Q: How does a small helical protein cover a stretch of leucines and aromatic rings while accommodating the charged side chains at its edges? That is the problem at this site on a bacterial ArsR family transcriptional regulator.

The target is: MALKSIERVDTVERATLLAGFHALGDPIRLGAIEHLRQGELCVCDLCELLGVSQSKLSFHLKVLREAGLIEVRQDGRWNYYRLNSMGFERLEQYLASLAGWVTGGDRACCS

The starting minibinder, of 78 residues, is: SSPKEIAYILISIVENLKKGLVKEHGSNMPDEILRIYIELADIRNRLENALDEGDEEDIIKEAEEAIRRIKRILRKLQ

A: The binder's first helix lies against target Phe21, Leu98 and Trp101, and its third runs from target Val102 past Leu95 to Glu92. All structures and effects on binding here are computed by a predictive model, not measured.

Q: Each round alters the best binder so far, the incumbent. What comes of Glu24Lys with Ile60Ala?

A: The pair is computed to be strongly unfavorable. Binder Glu24 rests on target Pro27 near the like-charged Asp26, and binder Ile60 meets target Val102. The variant cannot be placed reliably. Lysine should ease the repulsion, so the shortening at 60 may be the cost, but neither change is isolated.

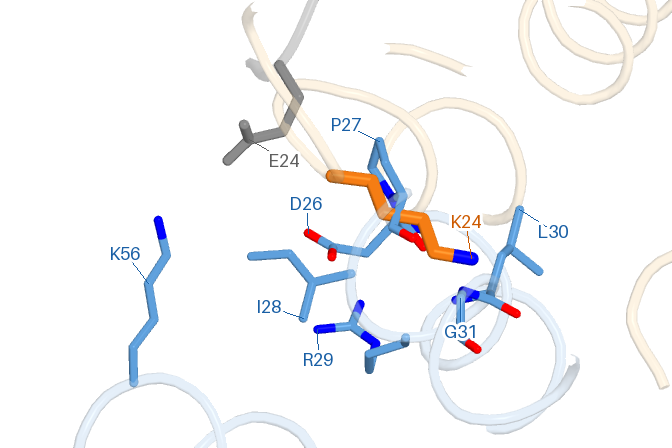
Glu24Lys is overlaid on the earlier pose near target Asp26 and Pro27, with the old side chain gray, the new one orange and target residues blue. The close-ups each come from a single predicted structure, whose polar contacts are dashed; the text goes by what most predictions agree on, which may be fewer bonds.

Q: What about Gly20Arg with Ile60Leu?

A: The result is about level by the score, and the incumbent stays. Binder Gly20 loses its backbone hydrogen bond to target Gly25, and position 60 leaves target Val102. The binder sits differently, with neither new residue in steady contact, so the tie says little about their fit in the original pose.

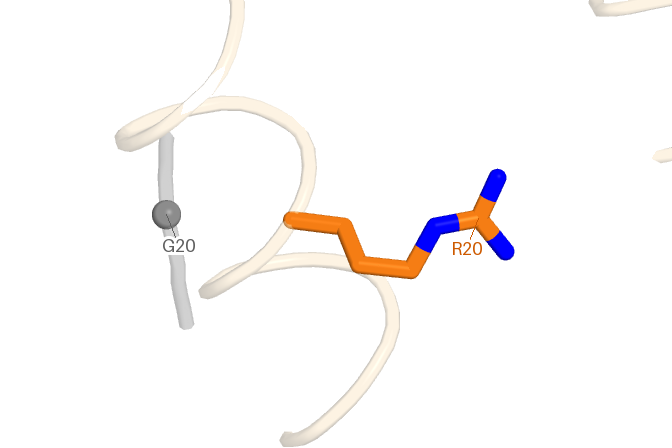
Gly20Arg is shown with the old binder laid onto the new pose.

Q: And Ile6Leu with Leu10Phe?

A: That design is far inferior by the score. Binder Ile6 lies against target Trp101 and Val102, and binder Leu10 against target Leu98; afterward, no dependable pose emerges. Both replacements are hydrophobic, which suggests that shape matters too.

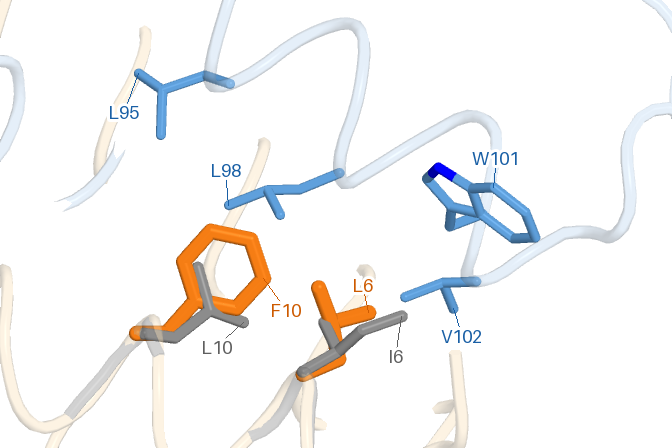
Ile6Leu and Leu10Phe are overlaid on the earlier pose beside target Leu98, Trp101 and Val102.

Q: Suppose those positions take Ile6Phe and Leu10Ile?

A: This too is computed to be very unfavorable. The packing on target Leu98, Trp101 and Val102 gives way to an uncertain placement. A ring at 6 may crowd the patch, or isoleucine's branch near the backbone may fit poorly at 10.

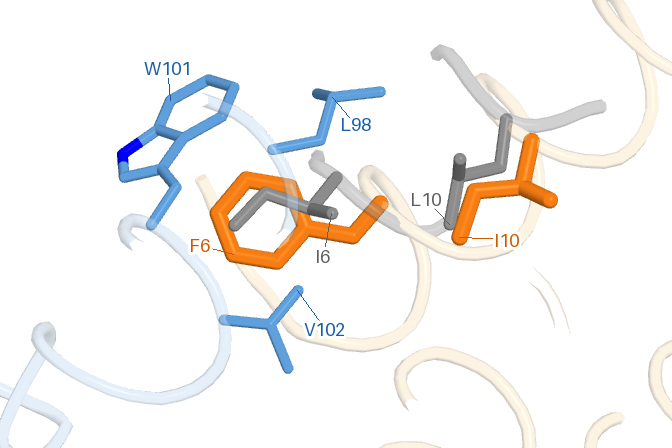
Ile6Phe and Leu10Ile appear with target Leu98, Trp101 and Val102.

Q: How do Glu64Val and Arg75Leu fare in the third helix?

A: By the score they are much inferior. Binder Glu64 touches target Thr103, and binder Arg75 forms a salt bridge with target Glu92. The variant has no trustworthy pose. Leucine cannot make that charge pair, a plausible part of the loss.

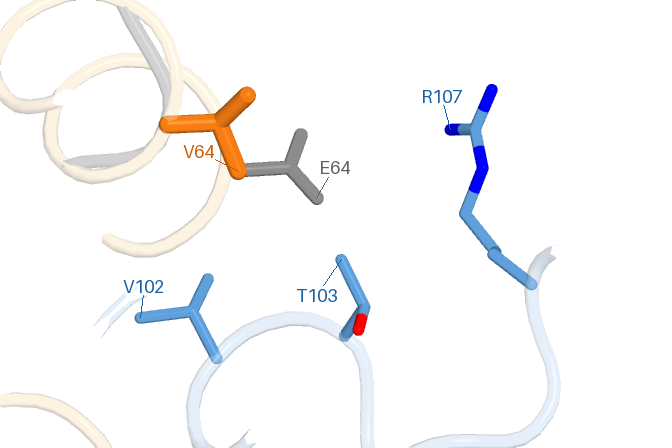
Glu64Val is overlaid on the earlier pose near target Val102 and Thr103.

Q: What happens with Glu64Lys and Lys71Ile?

A: They are computed to be favorable, and both enter the incumbent. Binder Lys64 keeps target Thr103 and adds Val102, while binder Ile71 keeps target Leu95 and adds Glu92. Elsewhere, binder Leu74 gains target Phe21, though the first helix loses target Tyr94. Isoleucine may suit the neighboring leucine better, and lysine's long hydrocarbon stem can cover valine, but the credit belongs to the pair.

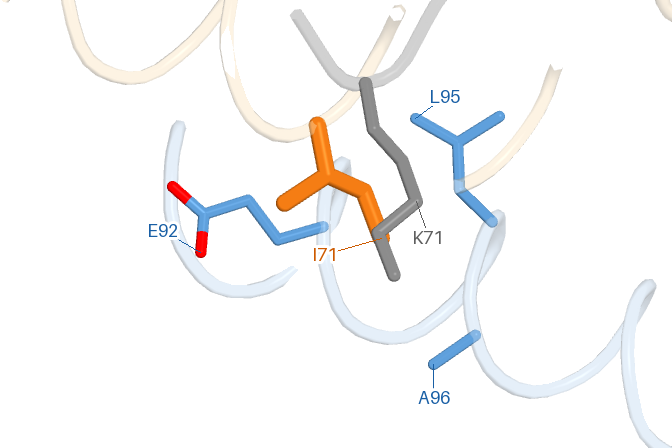
Lys71Ile appears with target Glu92, Leu95 and Ala96.

Q: On that background, what of Ile13Glu and Arg75Pro?

A: They prove far inferior by the score. Binder Ile13 loses target Phe21, the bridge to target Glu92 disappears, and the binder shifts to another pose. A charge is probably unwelcome against that aromatic face, and proline tends to disrupt helices.

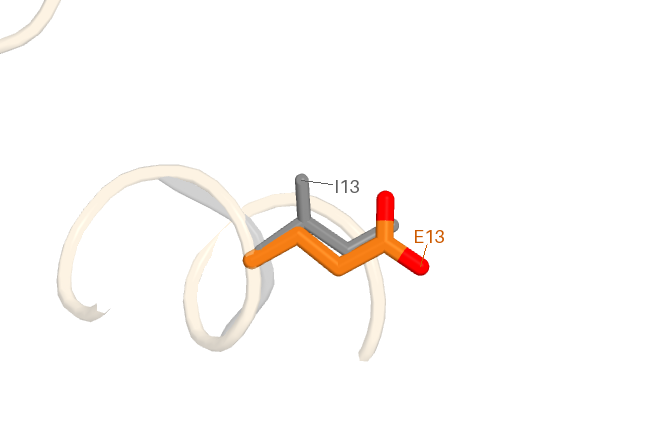
Ile13Glu is shown with the old binder superimposed on the new pose.

Q: How about Gly20Ile with Gln78Tyr?

A: The combination is computed to be highly unfavorable. Binder Gly20 grazes the target around Gly25, while binder Gln78 lies on target Phe88 and hydrogen-bonds to Glu92. Added bulk could interfere at either place, but the new pose is too uncertain to tell.

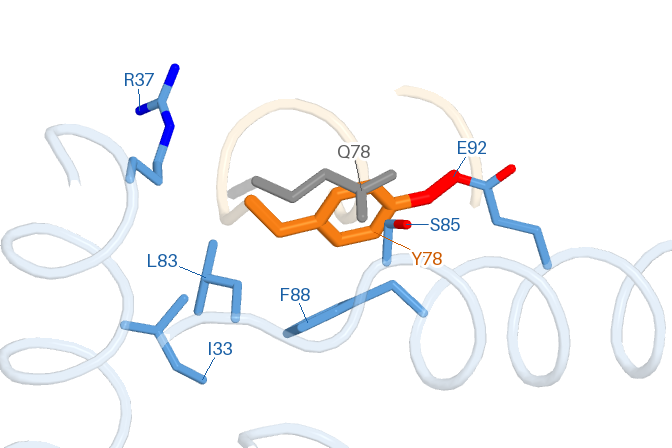
Gln78Tyr appears with target Arg37, Ser85, Phe88 and Glu92.

Q: What does the round with Ile67Trp and Leu74Ile give?

A: A greatly inferior design by the score, with no settled placement. In the incumbent, binder Ile67 nestles among target Leu95, Leu98 and Ala99, and binder Leu74 meets target Phe21 and Leu91. Tryptophan may be too large for the first niche.

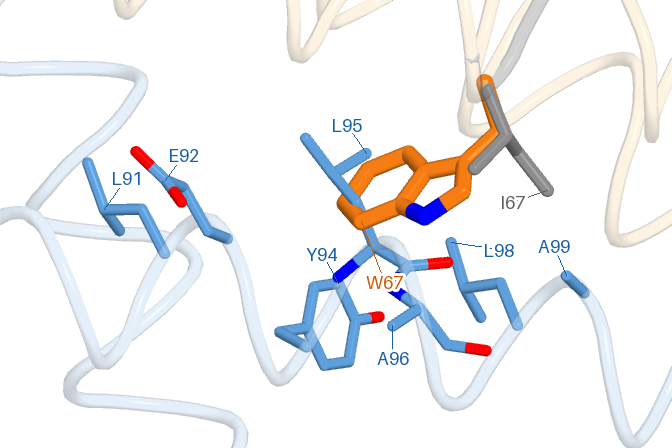
Ile67Trp is overlaid on the earlier pose among target Leu95, Leu98 and Ala99.

Q: And Ile6Arg with Gly20Ser?

A: These are computed to be sharply unfavorable. Binder Ile6's packing on target Trp101 and Val102 has no reliable counterpart in the variant. Arginine would bring charge to that nonpolar patch, and even serine might crowd the approach to target Gly25.

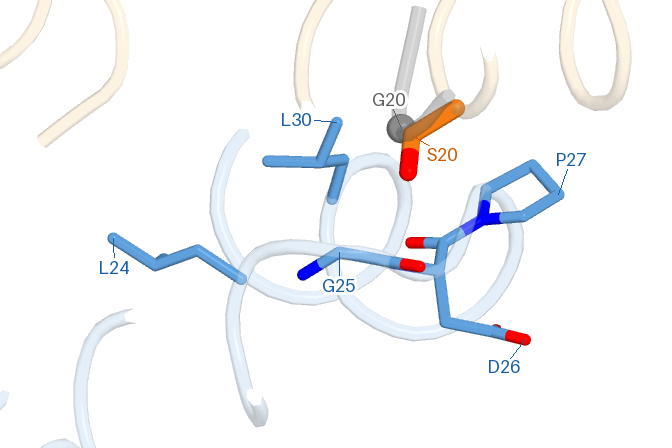
Gly20Ser appears with target Leu24, Gly25, Asp26 and Pro27.

Q: Where do Leu17Arg and Leu77Tyr land?

A: They are much inferior by the score. Binder Leu17 contacts target Leu24, and binder Leu77 brushes target Leu30, Ile33 and Arg37. With the new arrangement unresolved, burial of arginine's charge and tyrosine's bulk are both possible causes.

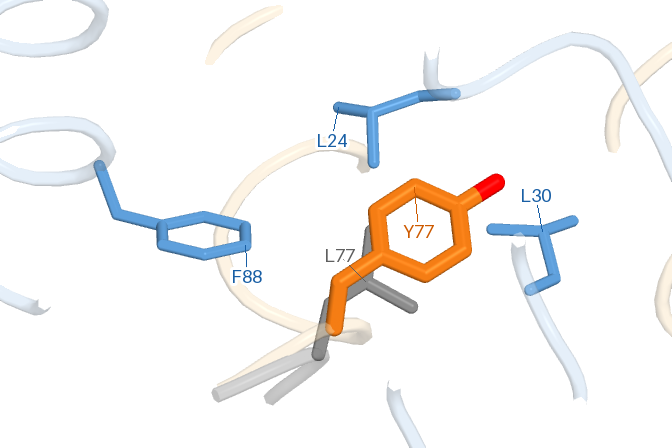
Leu77Tyr appears with target Leu24, Leu30 and Phe88.

Q: What about Ile71Leu together with Leu74Gln?

A: That round is computed to be strongly unfavorable. Binder Ile71 sits on target Glu92 and Leu95, and binder Leu74 on target Phe21 and Leu91; the variant finds no convincing pose. A polar amide probably suits those last two neighbors poorly, though reshaping 71 may also contribute.

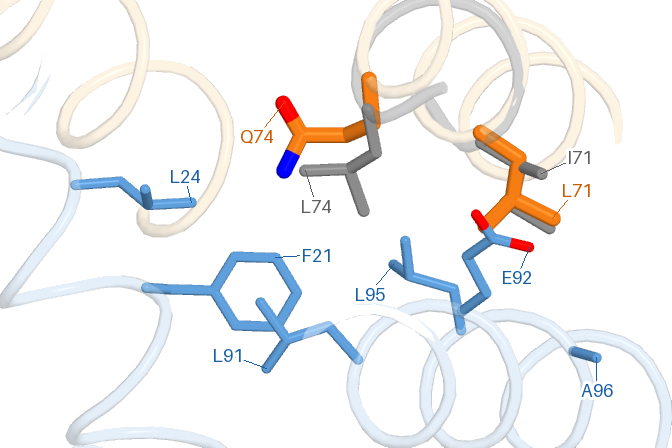
Leu74Gln and Ile71Leu are overlaid on the earlier pose near target Phe21, Leu91, Glu92 and Leu95.

Q: And Leu74Glu with Gln78Ser?

A: By the score, this is far inferior. The binder moves, and neither position holds a steady contact, giving up target Phe21 and Leu91 at 74 and target Phe88 and Glu92 at 78. Glutamate would face nonpolar residues near another acid, and serine may be too short to replace glutamine.

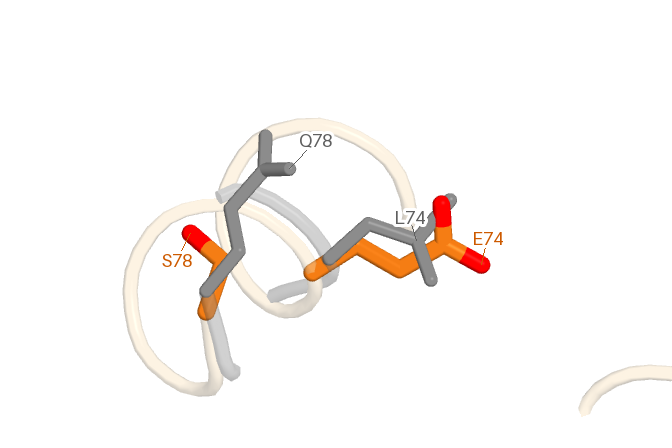
Gln78Ser and Leu74Glu are shown with the old binder laid onto the new pose.

Q: How do Ile6Phe and Ile60Trp compare with the incumbent?

A: They are computed to be very unfavorable. Both binder isoleucines touch target Val102, with position 6 also reaching Trp101. The variant's placement is unreliable, perhaps because large rings cannot fit around that valine.

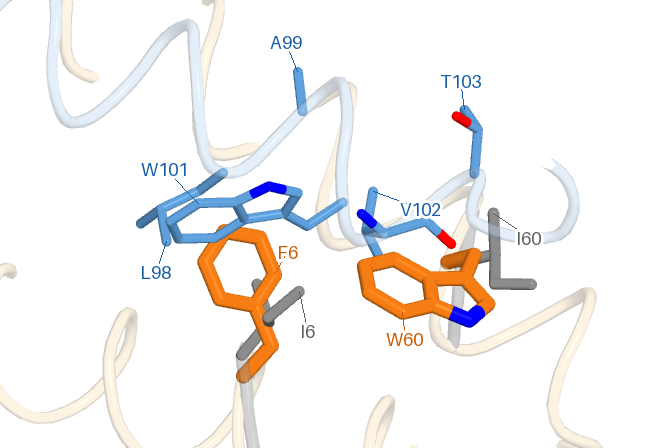
Ile6Phe and Ile60Trp are overlaid on the earlier pose around target Trp101 and Val102.

Q: What follows from Ser1Asn and Arg75Lys?

A: The design is superior by the score and becomes the incumbent. Binder Lys75 preserves arginine's packing and salt bridge with target Glu92. Binder Asn1 skims target Trp101, as serine does, and also target Ile6. Elsewhere, binder Ile13 gains target Tyr94 and binder Asn16 gains target His22, while binder Ile71 loses target Glu92. These shifts do not clearly explain the gain.

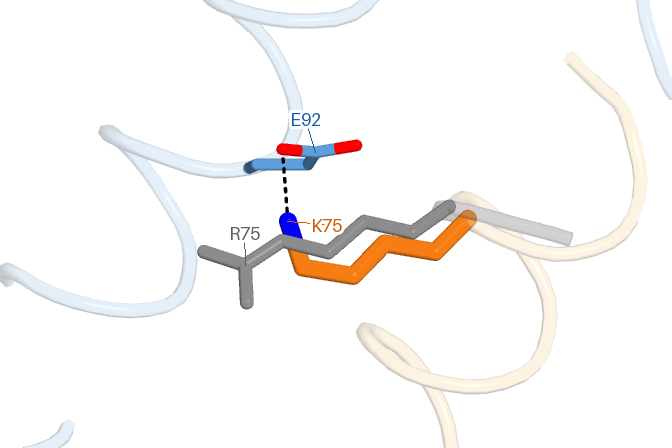
Arg75Lys appears with target Glu92.

Q: And Leu21Phe with Leu74Ile?

A: This pair is computed to be favorable, and both are carried forward. In a binder loop, residue 21 trades packing on target Gly25 and Asp26, and a backbone hydrogen bond to Gly25, for packing on target Leu30. Binder residue 74 keeps target Glu92 but leaves target Phe21 and Leu91. The ring's nonpolar contact may help, though it is not isolated. Since Ile74 is accepted here, Trp67 looks the likelier culprit in the earlier pairing.

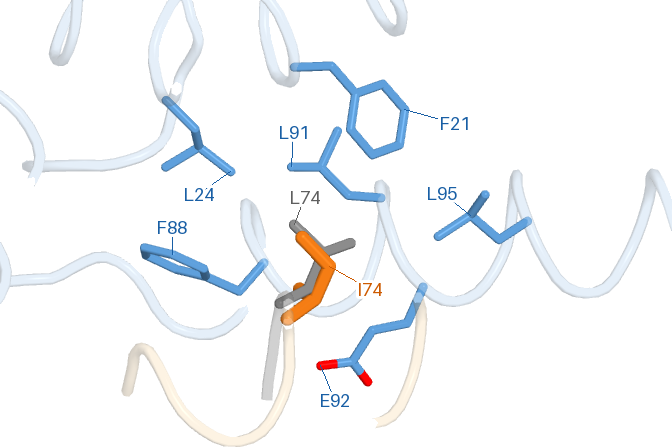
Leu74Ile appears with target Phe21, Leu91, Glu92 and Leu95.

Q: What do Leu17Ala and Ile71Val do?

A: They leave the design far inferior by the score. Binder Leu17 covers target Phe21 and Leu24, and binder Ile71 now meets target Glu92, Leu95 and Ala96. No firm pose survives the trimming, plausibly because smaller side chains leave gaps.

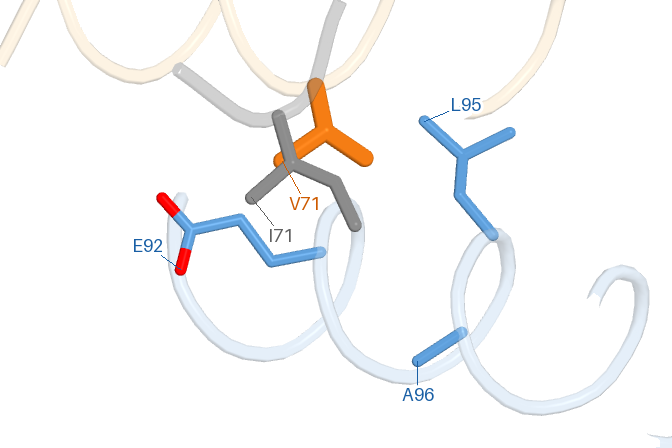
Ile71Val appears with target Glu92, Leu95 and Ala96.

Q: How about Gly20Lys with Ile74Val?

A: These changes are computed to be heavily unfavorable. Binder Gly20 passes close to target Gly25 and Pro27, and binder Ile74 leans on target Glu92. Lysine may lack room in this pose and valine may lack reach, but the variant's structure is too doubtful to say.

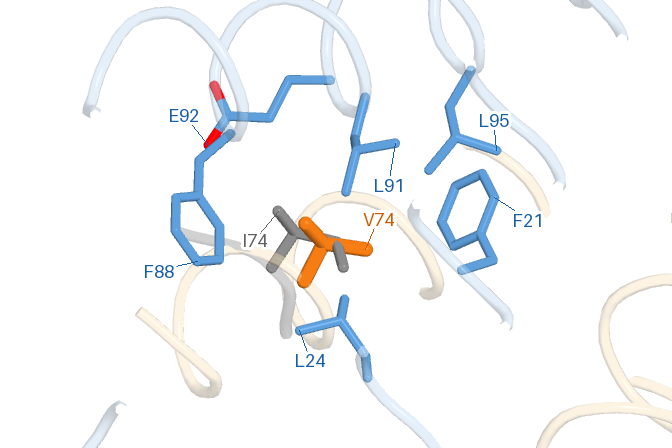
Ile74Val appears with target Phe88, Leu91 and Glu92.

Q: Which design comes out best overall?

A: The one carrying Ser1Asn, Leu21Phe, Glu64Lys, Lys71Ile, Leu74Ile and Arg75Lys. It is far superior to the start by the score, and its interface is predicted with confidence.

Its sequence is: NSPKEIAYILISIVENLKKGFVKEHGSNMPDEILRIYIELADIRNRLENALDEGDEEDIIKEAKEAIRRIIRIIKKLQ

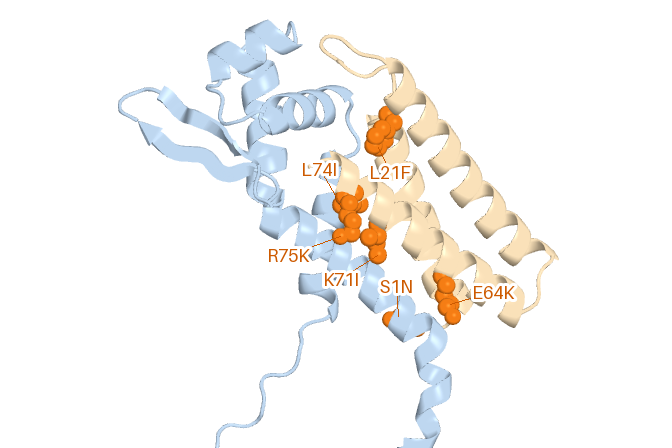
The whole final complex shows the target in pale blue and the binder in pale orange, with side chains that differ from the start as orange spheres.

Q: What does this target want from a binder?

A: The predictions favor medium-sized aliphatic side chains along both helices. Binder Ile6, Leu10 and Ile60 cover the patch of target Leu98, Trp101 and Val102. Binder Ile67, Ile70 and Ile71 surround target Leu95, while binder Ile13, Leu17 and Leu77 cover the area of target Phe21 and Leu24. A ring is accommodated at binder position 21, against target Leu30.

At the edges, they favor binder Lys64 along target Val102 and Thr103, a positive residue at binder 75 paired with target Glu92, leucine or isoleucine beside it at 74, and binder Gln78 on target Phe88. Glycine is the safest choice at binder 20, since no variant replacing it reliably keeps the pose.

They argue against rings at binder 6, 10, 60 and 67, polar or charged residues at 6, 13, 17 and 74, shortening at 17, 60, 71 and 74, and loss of the charge at 75. Because every change comes paired with another, these preferences for single positions remain inferences.